# Changing a nanobody against an alpha/beta hydrolase

The target is an alpha/beta hydrolase from Mycobacteriales, or possibly one domain of it.

Target sequence: MYLAEFVAPGPLTDDIADELSWKTAEFTSRIVLIVHGRRVGAQCLSLCWKELKIRRGTAVAVTTDRGFHPPDLEDRRALKEFTELFQTLTARR

Starting nanobody, numbered sequentially along the chain: EVQLVESGGGLVQAGGSLRLFCAASGFTFDDHDDAWLRQAPGKRREWVALITSDGSTYYADSVKDRFTISRDNAKNTVSLQMNSLKPEDTAIYFCARFPAGYGPLWGQGTQVTVSS

The two are predicted to dock like this:
Amino acid sequence: MYLAEFVAPGPLTDDIADELSWKTAEFTSRIVLIVHGRRVGAQCLSLCWKELKIRRGTAVAVTTDRGFHPPDLEDRRALKEFTELFQTLTARR
Amino acid sequence: EVQLVESGGGLVQAGGSLRLFCAASGFTFDDHDDAWLRQAPGKRREWVALITSDGSTYYADSVKDRFTISRDNAKNTVSLQMNSLKPEDTAIYFCARFPAGYGPLWGQGTQVTVSS
Repeated sequence: MYLAEFVAPGPLTDDIADELSWKTAEFTSRIVLIVHGRRVGAQCLSLCWKELKIRRGTAVAVTTDRGFHPPDLEDRRALKEFTELFQTLTARR
Repeated sequence: EVQLVESGGGLVQAGGSLRLFCAASGFTFDDHDDAWLRQAPGKRREWVALITSDGSTYYADSVKDRFTISRDNAKNTVSLQMNSLKPEDTAIYFCARFPAGYGPLWGQGTQVTVSS
């Protein structure tokens, strides 16, 4: 299991949450978002992002595991690409 | 092989109800999320409802309180109860499964048409 922790540069929007949900479909890895002590599968962001109340300054953790193409390497790639996309999209304005 | 097959679509008048079914066959998973998505003509596919492996449910604002996703693990099926249907609900509806350690699985879709 791999972990990244960061502070959200900004809030989610419908479009950002949708793009992040679709990003998860590029990997076989299980991608979990941890915010305000709550764990959610990242694919559900399009539908649940408002409940997470993510704003500029919110602490965010992301974990990856169970990747298969290949094991461990995919989990590290998924973690890097998902967290970079999250930070890039939420920093734009 | 692993397949998702939707059924239950059709033509219905506004205010009516439909229940969609998604049957999964082949390899079984013990850790998966299931979702319904839809695509209206000329639009991008959008997320409609999701049920997580632990049973939590999430809905698009446009369908909240009208649609209900449920899963029967014994029958390996997922359903979407659609009530108070509106013309804007007209779309091809797809089921999807997200098993841990296996890439996402997509159904072929079922047409839902809501007439005014």

All structures here are computed, and each effect comes from comparing predicted interfaces rather than from measurement.

## Step 1: Y58N + G101K

With Y58N + G101K, predicted binding deteriorates sharply relative to the starting design. The binder's Y58, in CDR2, lies against target C44, L47 and C48, while its G101, in CDR3, makes a backbone hydrogen bond with target T28. Asparagine offers less surface to that largely nonpolar patch, and lysine restricts a flexible backbone. The variant cannot be placed reliably, so neither change can be singled out, and both are dropped.

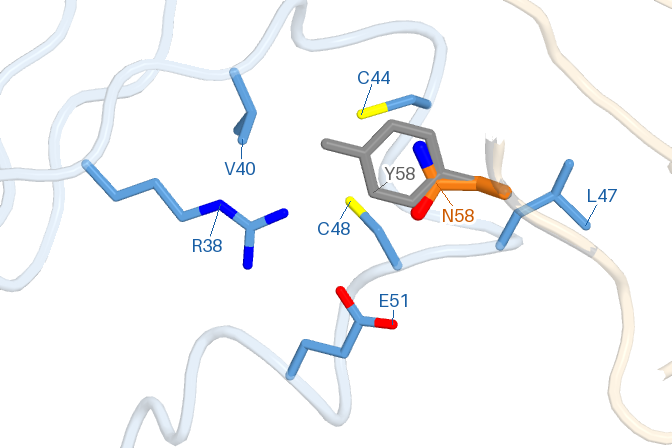
Y58N, laid onto the earlier pose, near target C44, L47 and C48, with the old side chain gray, the new one orange and target residues blue. Only one of the repeated predictions is pictured each time, with dashes for its possible hydrogen bonds; some don't hold up in repeat predictions, and the text doesn't count them.

## Step 2: L50I + G103N

The modelled interaction between the target and the L50I + G103N variant benefits. In CDR2, the binder's L50 rests against target Q43 and C44, whereas I50 meets C44 and L47, plausibly a better partner for a hydrocarbon side chain. In CDR3, N103 grazes target T28, as the glycine did, and also brushes H69. Either change could be responsible, and both carry forward.

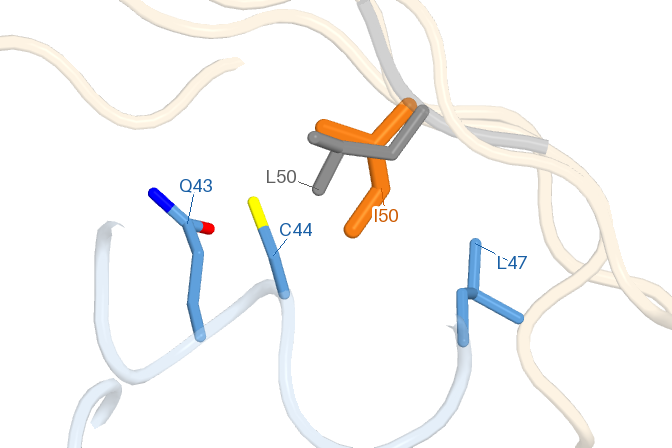
L50I beside target Q43, C44 and L47.

## Step 3: A100G

One would expect the A100G variant to bind more tightly than the best design so far. Removing this CDR3 methyl group gives up contact with target R66, leaving only a light touch on T28. Elsewhere, binder F29 gains contact with target R66, P99 with target R30, and W47 with target Q43. The binder loses Y58's contact with target C44, D61's salt bridge to target K50, and G101's hydrogen bond to target T28. Glycine's flexibility may let the loop settle more favorably, and A100G is kept.

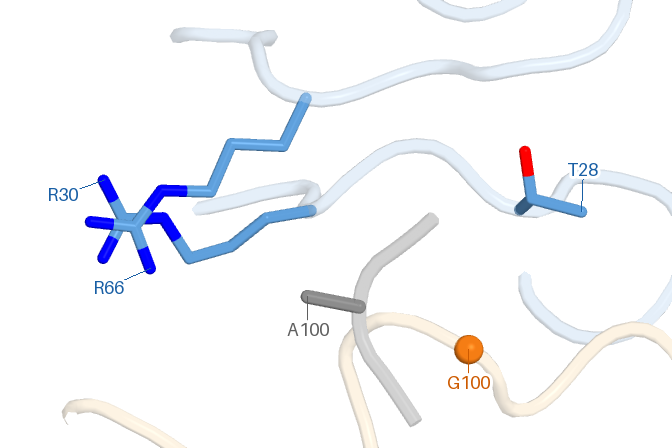
A100G near target T28, R30 and R66.

## Step 4: F29D + Y102R

The predicted affinity conferred by F29D + Y102R trails that of the best design so far by a wide margin. In CDR1, binder F29 leans on target R66, but D29 finds no lasting partner here despite its complementary charge. In CDR3, Y102 covers target E26, F27 and T28, while R102 only skims T28. Binder N103 moves against T28, which apparently does not compensate for the lost aromatic contacts. The pair is discarded.

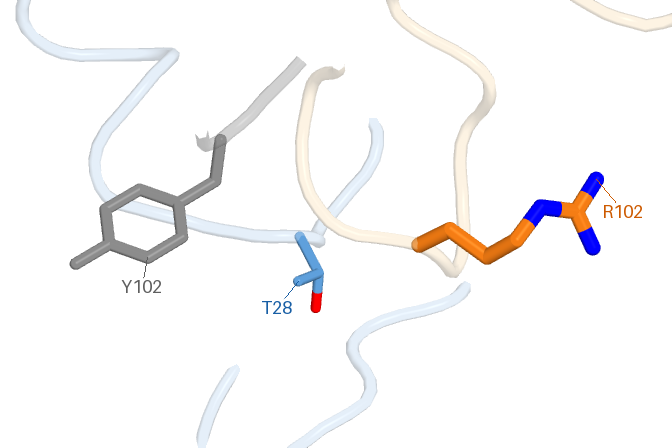
Y102R near target T28, with the old binder laid onto the new pose.

## Step 5: G100P + N103G

G100P + N103G likely disfavors complex formation. Binder P100 reaches target R30 and R66, where the glycine only grazed T28, and G103 brushes target F27 and T28, where the asparagine had no stable contact left. The pose shifts: binder D61 regains its salt bridge to target K50, and G101 forms backbone hydrogen bonds with target T28 and R66. However, binder F29 leaves target R66, and W47 and F98 leave target Q43. A rigid proline may impose a less suitable loop shape, though it is not tested alone. The step 3 design stays.

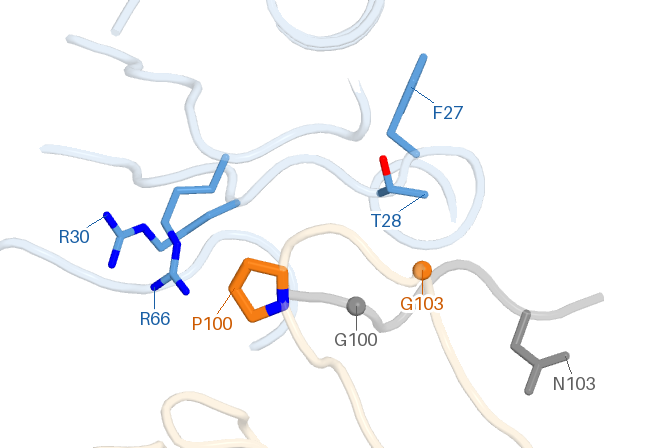
G100P + N103G among target F27, T28, R30 and R66.

## Step 6: F29D + I50F + F98S

The model estimates that F29D + I50F + F98S boosts binding. This time binder D29 forms a salt bridge with target R66, replacing phenylalanine's contact with a charge pair. The larger F50 keeps isoleucine's contacts with target C44 and L47 and extends to Q43. In CDR3, F98 had rested on target Q43, while the small S98 only brushes S29, R30 and Q43. Binder D33 loses its hydrogen bond to target Q43, and W47 its contact with target S46.

F50 may take over space that F98 vacates, but no change is isolated. Comparison with step 4 suggests that Y102R did the harm there, or that D29 depends on its surroundings. All three changes carry forward.

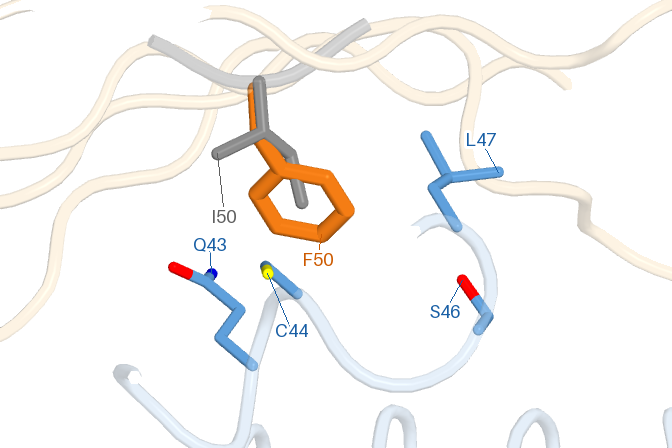
I50F beside target Q43, C44, S46 and L47.

## Step 7: D31W + R97L + G100S

With D31W + R97L + G100S, computed binding deteriorates greatly. In the best design so far, binder D31, in CDR1, forms salt bridges with target R30 and R66 and a backbone hydrogen bond to R66. W31 instead lies against target R30, V32, R39 and V40, with no charge to offer. In CDR3, L97 loses arginine's faint contact with target Q43, and S100 loses the backbone hydrogen bond that G100 now makes with target T28. Binder Y102 also leaves target A25. The lost polar bonds probably outweigh tryptophan's added surface, and nothing is kept.

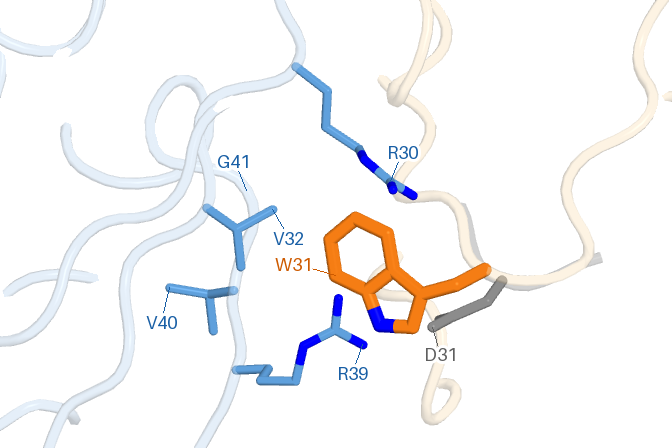
D31W near target R30, V32, R39 and V40, with the old binder laid onto the new pose.

## Step 8: D33T + S98E + Y102I

The predicted interaction between the target and the D33T + S98E + Y102I variant suffers badly. Beforehand, binder D33 skims target G41 and Q43, S98 skims target S29, R30 and Q43, and Y102 rests on target A25. The variant has no trustworthy placement, so its contacts cannot explain the result. A longer, charged residue at 98 or the missing ring at 102 might contribute. All three changes are dropped.

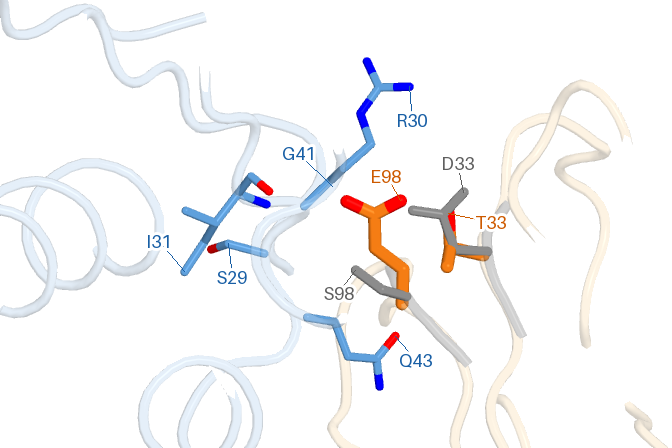
S98E + D33T, laid onto the earlier pose, near target S29, R30, G41 and Q43.

## Step 9: D33P

One would expect the D33P variant to bind far more weakly than the best design so far. Binder D33 makes only glancing contact with target G41 and Q43, yet with proline there the model finds no convincing arrangement of the complex. Such light contacts hardly explain so large an effect. The aspartate may help shape the end of CDR1, which proline could distort, so D33 stays.

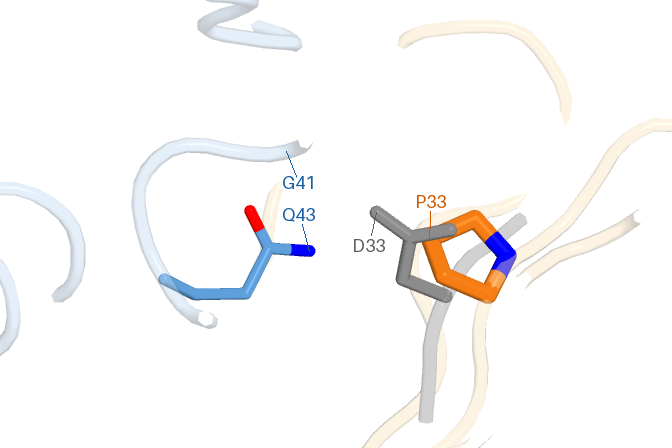
D33P near target G41 and Q43.

## Step 10: P99S

The computed affinity conferred by P99S falls far short of the best design so far. Binder P99, in CDR3, sits against target R30 and R66, whereas serine merely grazes T28. Binder G100 loses its hydrogen bond to target T28 and Y102 leaves target A25, although P104 gains contact with A25. This spreading effect suggests that proline both fits the arginines and holds the loop in shape. It is retained.

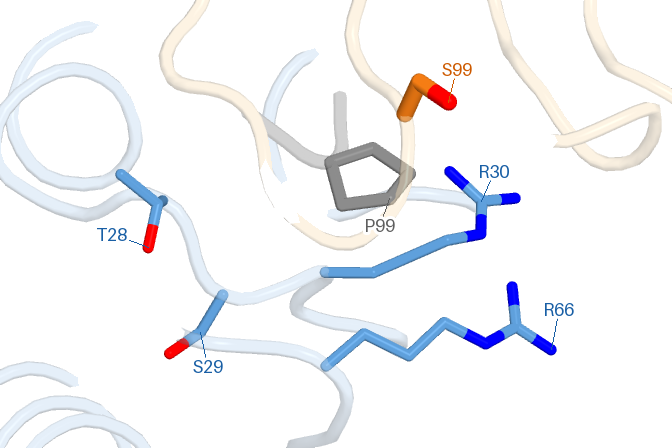
P99S among target T28, S29, R30 and R66.

## Step 11: D31S + S98M

D31S + S98M is predicted to strongly disfavor complex formation. Binder S31 only brushes target R30, giving up aspartate's salt bridges to R30 and R66 and its backbone hydrogen bond to R66. M98 makes fuller contact with target Q43 than serine does. The missing negative charge is the more evident explanation, though methionine may also contribute. Neither change is kept.

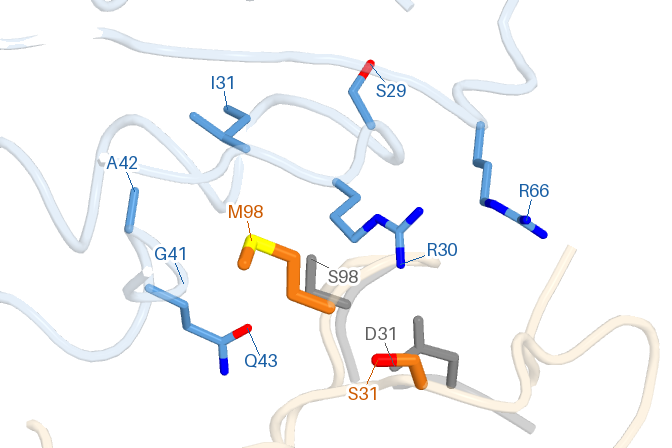
S98M + D31S near target R30, Q43 and R66.

## Step 12: D31Y + P99Q

The model estimates that D31Y + P99Q greatly diminishes binding. Binder Y31 makes a backbone hydrogen bond to target R30 but cannot replace aspartate's salt bridges. Q99 meets target F68 in place of R30 and R66, so both changes loosen the hold on the same arginines. Farther away, binder R44 loses its salt bridge to target D18, and Y102 leaves target A25. The step 6 design stays.

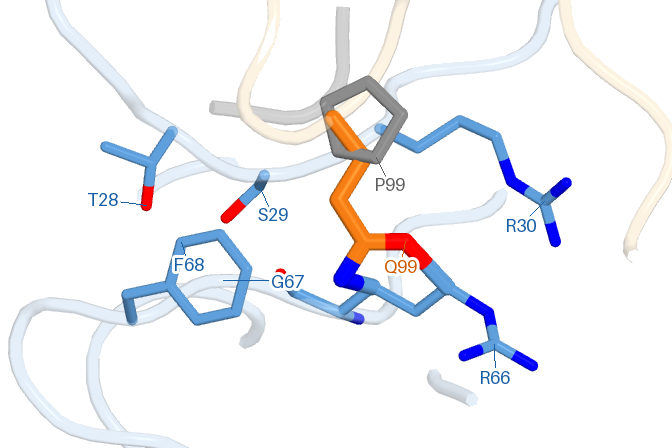
P99Q near target R30, R66 and F68.

## Step 13: P99I

With P99I, modelled binding deteriorates steeply. Binder I99 keeps neither of proline's contacts with target R30 and R66, and G100 again loses its hydrogen bond to target T28. Binder W47 gains contact with target S46, and Y102 with target Q43, but evidently these do not compensate. Since nonpolar isoleucine fares poorly, like polar serine, proline's ring geometry seems to be what matters. P99 remains.

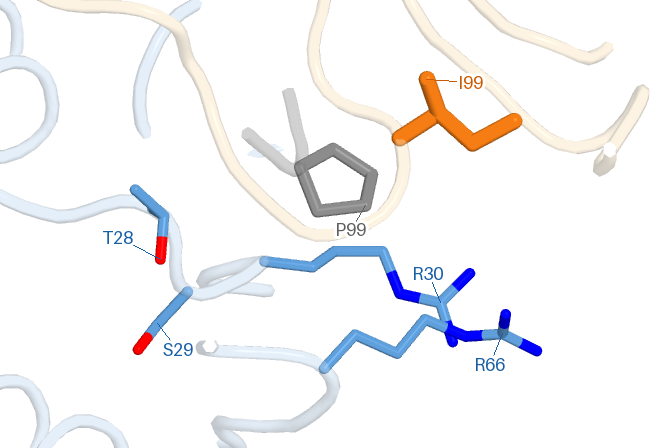
P99I among target T28, S29, R30 and R66.

## Step 14: G100F

The computed interaction between the target and the G100F variant suffers severely. The binder's backbone hydrogen bond from position 100 to target T28 disappears, and the new ring finds no consistent contact. This part of CDR3 may need a conformation that only glycine adopts easily. The change is dropped.

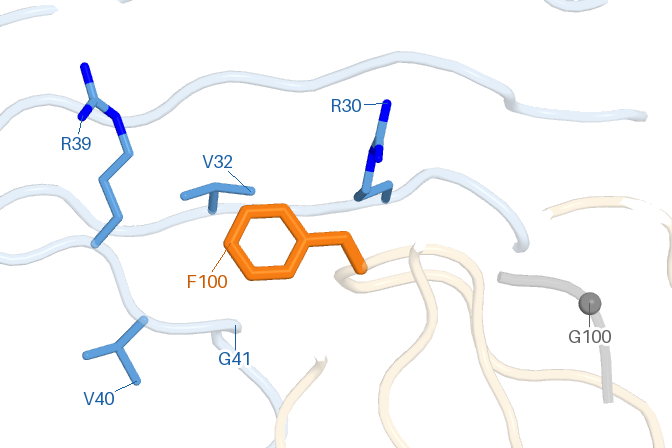
G100F with target R30, V32, R39, V40 and G41, the old binder laid onto the new pose.

## Step 15: G100I

One would expect the G100I variant to bind much more weakly than the best design so far. Binder I100 brushes target F27, T28 and F68 but lacks glycine's hydrogen bond to T28, while W47 picks up target S46. Isoleucine branches close to the backbone and probably restricts the loop. Glycine stays.

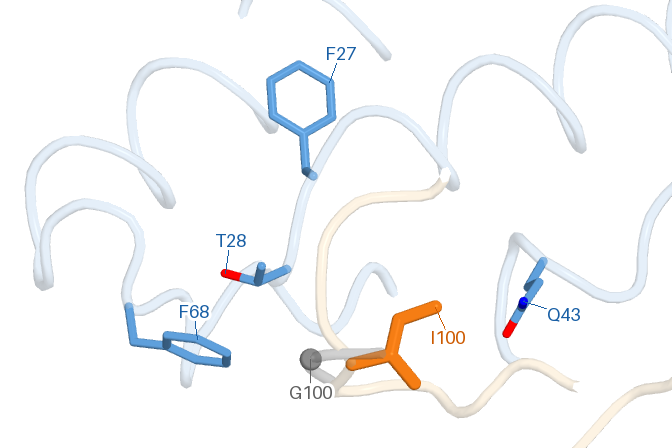
G100I near target F27, T28 and F68.

## Step 16: D31N + Y58H + Y59W

The predicted affinity conferred by D31N + Y58H + Y59W lies far below that of the best design so far. Binder N31 removes the charge facing target R30 and R66. H58 puts a smaller, more polar ring where tyrosine meets target C44, L47 and C48, and W59 enlarges a CDR2 residue that only skims target L47. The complex cannot be modelled with confidence, so these remain possible causes. None of the changes is kept.

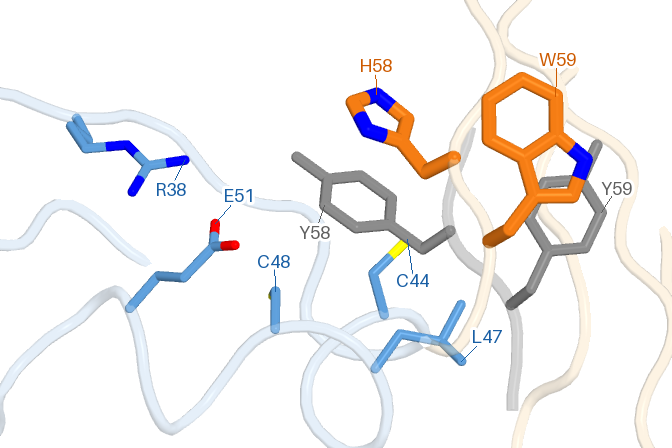
Y58H + Y59W near target C44, L47, C48 and E51.

## Step 17: D29V + R97I

D29V + R97I likely disfavors complex formation by a large margin. Binder V29 loses aspartate's salt bridge to target R66, and I97 loses arginine's light touch on target Q43, with neither finding a steady replacement. Binder W47 also leaves target Q43, while W106 gains contact with target W22. The lost charge pair is a plausible cause, but R97 could also support the binder's own loop. Both changes are dropped.

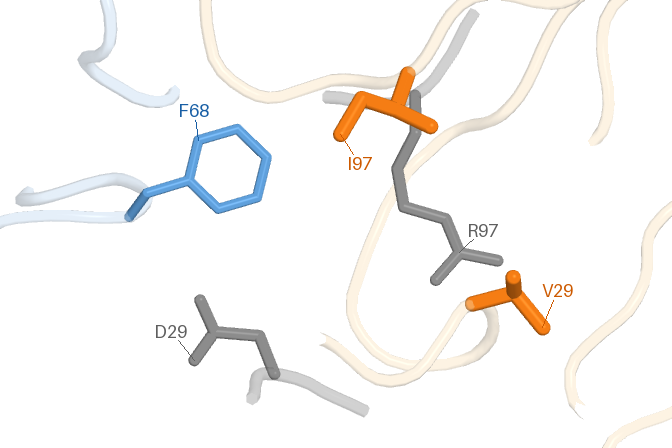
D29V + R97I with target F68, the old binder laid onto the new pose.

## Step 18: G100Y

The model estimates that G100Y diminishes binding substantially. Binder Y100 keeps the backbone hydrogen bond to target T28 and adds contact with target F68, so the contacts do not explain the result. Losing that bond therefore cannot be the whole story at this position. Strain from any side chain would fit all the variants tried here, and glycine is retained.

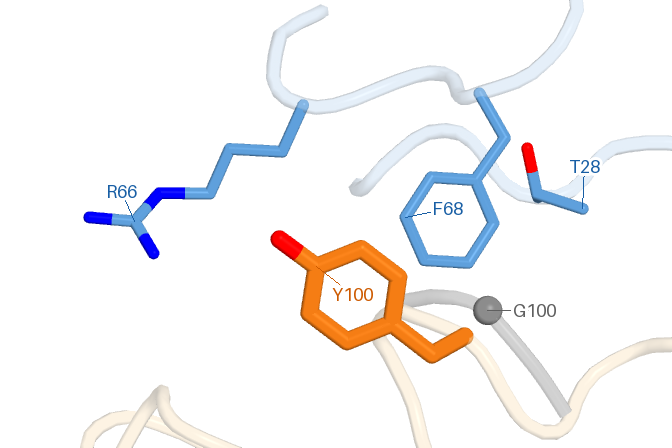
G100Y near target T28, R66 and F68.

## What this target wants from a binder

The best design overall comes from step 6. It carries F29D + L50F + F98S + A100G + G103N, has a confidently modelled interface, and is predicted to bind far better than the starting nanobody.

Final sequence: EVQLVESGGGLVQAGGSLRLFCAASGFTDDDHDDAWLRQAPGKRREWVAFITSDGSTYYADSVKDRFTISRDNAKNTVSLQMNSLKPEDTAIYFCARSPGGYNPLWGQGTQVTVSS

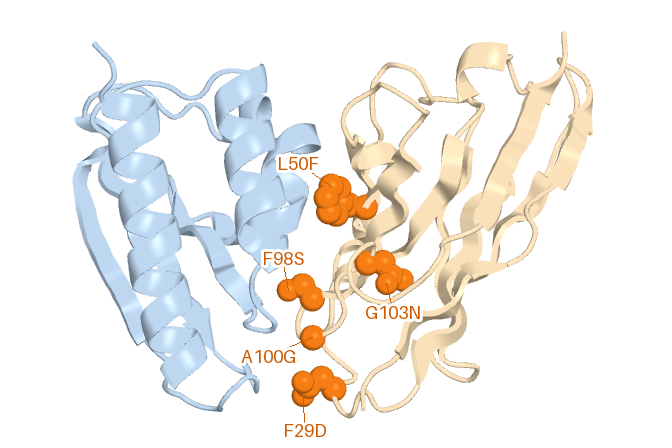
The whole final complex, with the target pale blue, the binder pale orange and the side chains that differ from the start as orange spheres.

The predictions favor negative charge opposite target R30 and R66, supplied by binder D31 and D29. Every variant replacing D31 fares much worse, though each also carries other changes, and D29 forms its salt bridge only in the setting of step 6.

The clearest evidence, from single changes, favors proline at binder position 99, against those same arginines, followed by glycine at 100, whose backbone bonds to target T28. Serine at 98 and tyrosine at 102, on target A25, are also favored, but only on the evidence of combined changes.

On the helical face formed by target Q43, C44, L47 and C48, the predictions favor aromatic cover from binder F50 and Y58. The framework contributes too, although it is never varied: binder W47 meets target S21, W22, Q43 and L47, binder L37 and R45 rest on target W22, binder R44 pairs with target D18, and binder V2 contacts target F68.

The predictions argue against neutralizing the aspartates at binder positions 29 and 31, replacing P99, adding a side chain at 100, or putting proline at 33. More tentatively, they favor leaving binder Y58, R97 and Y102 alone.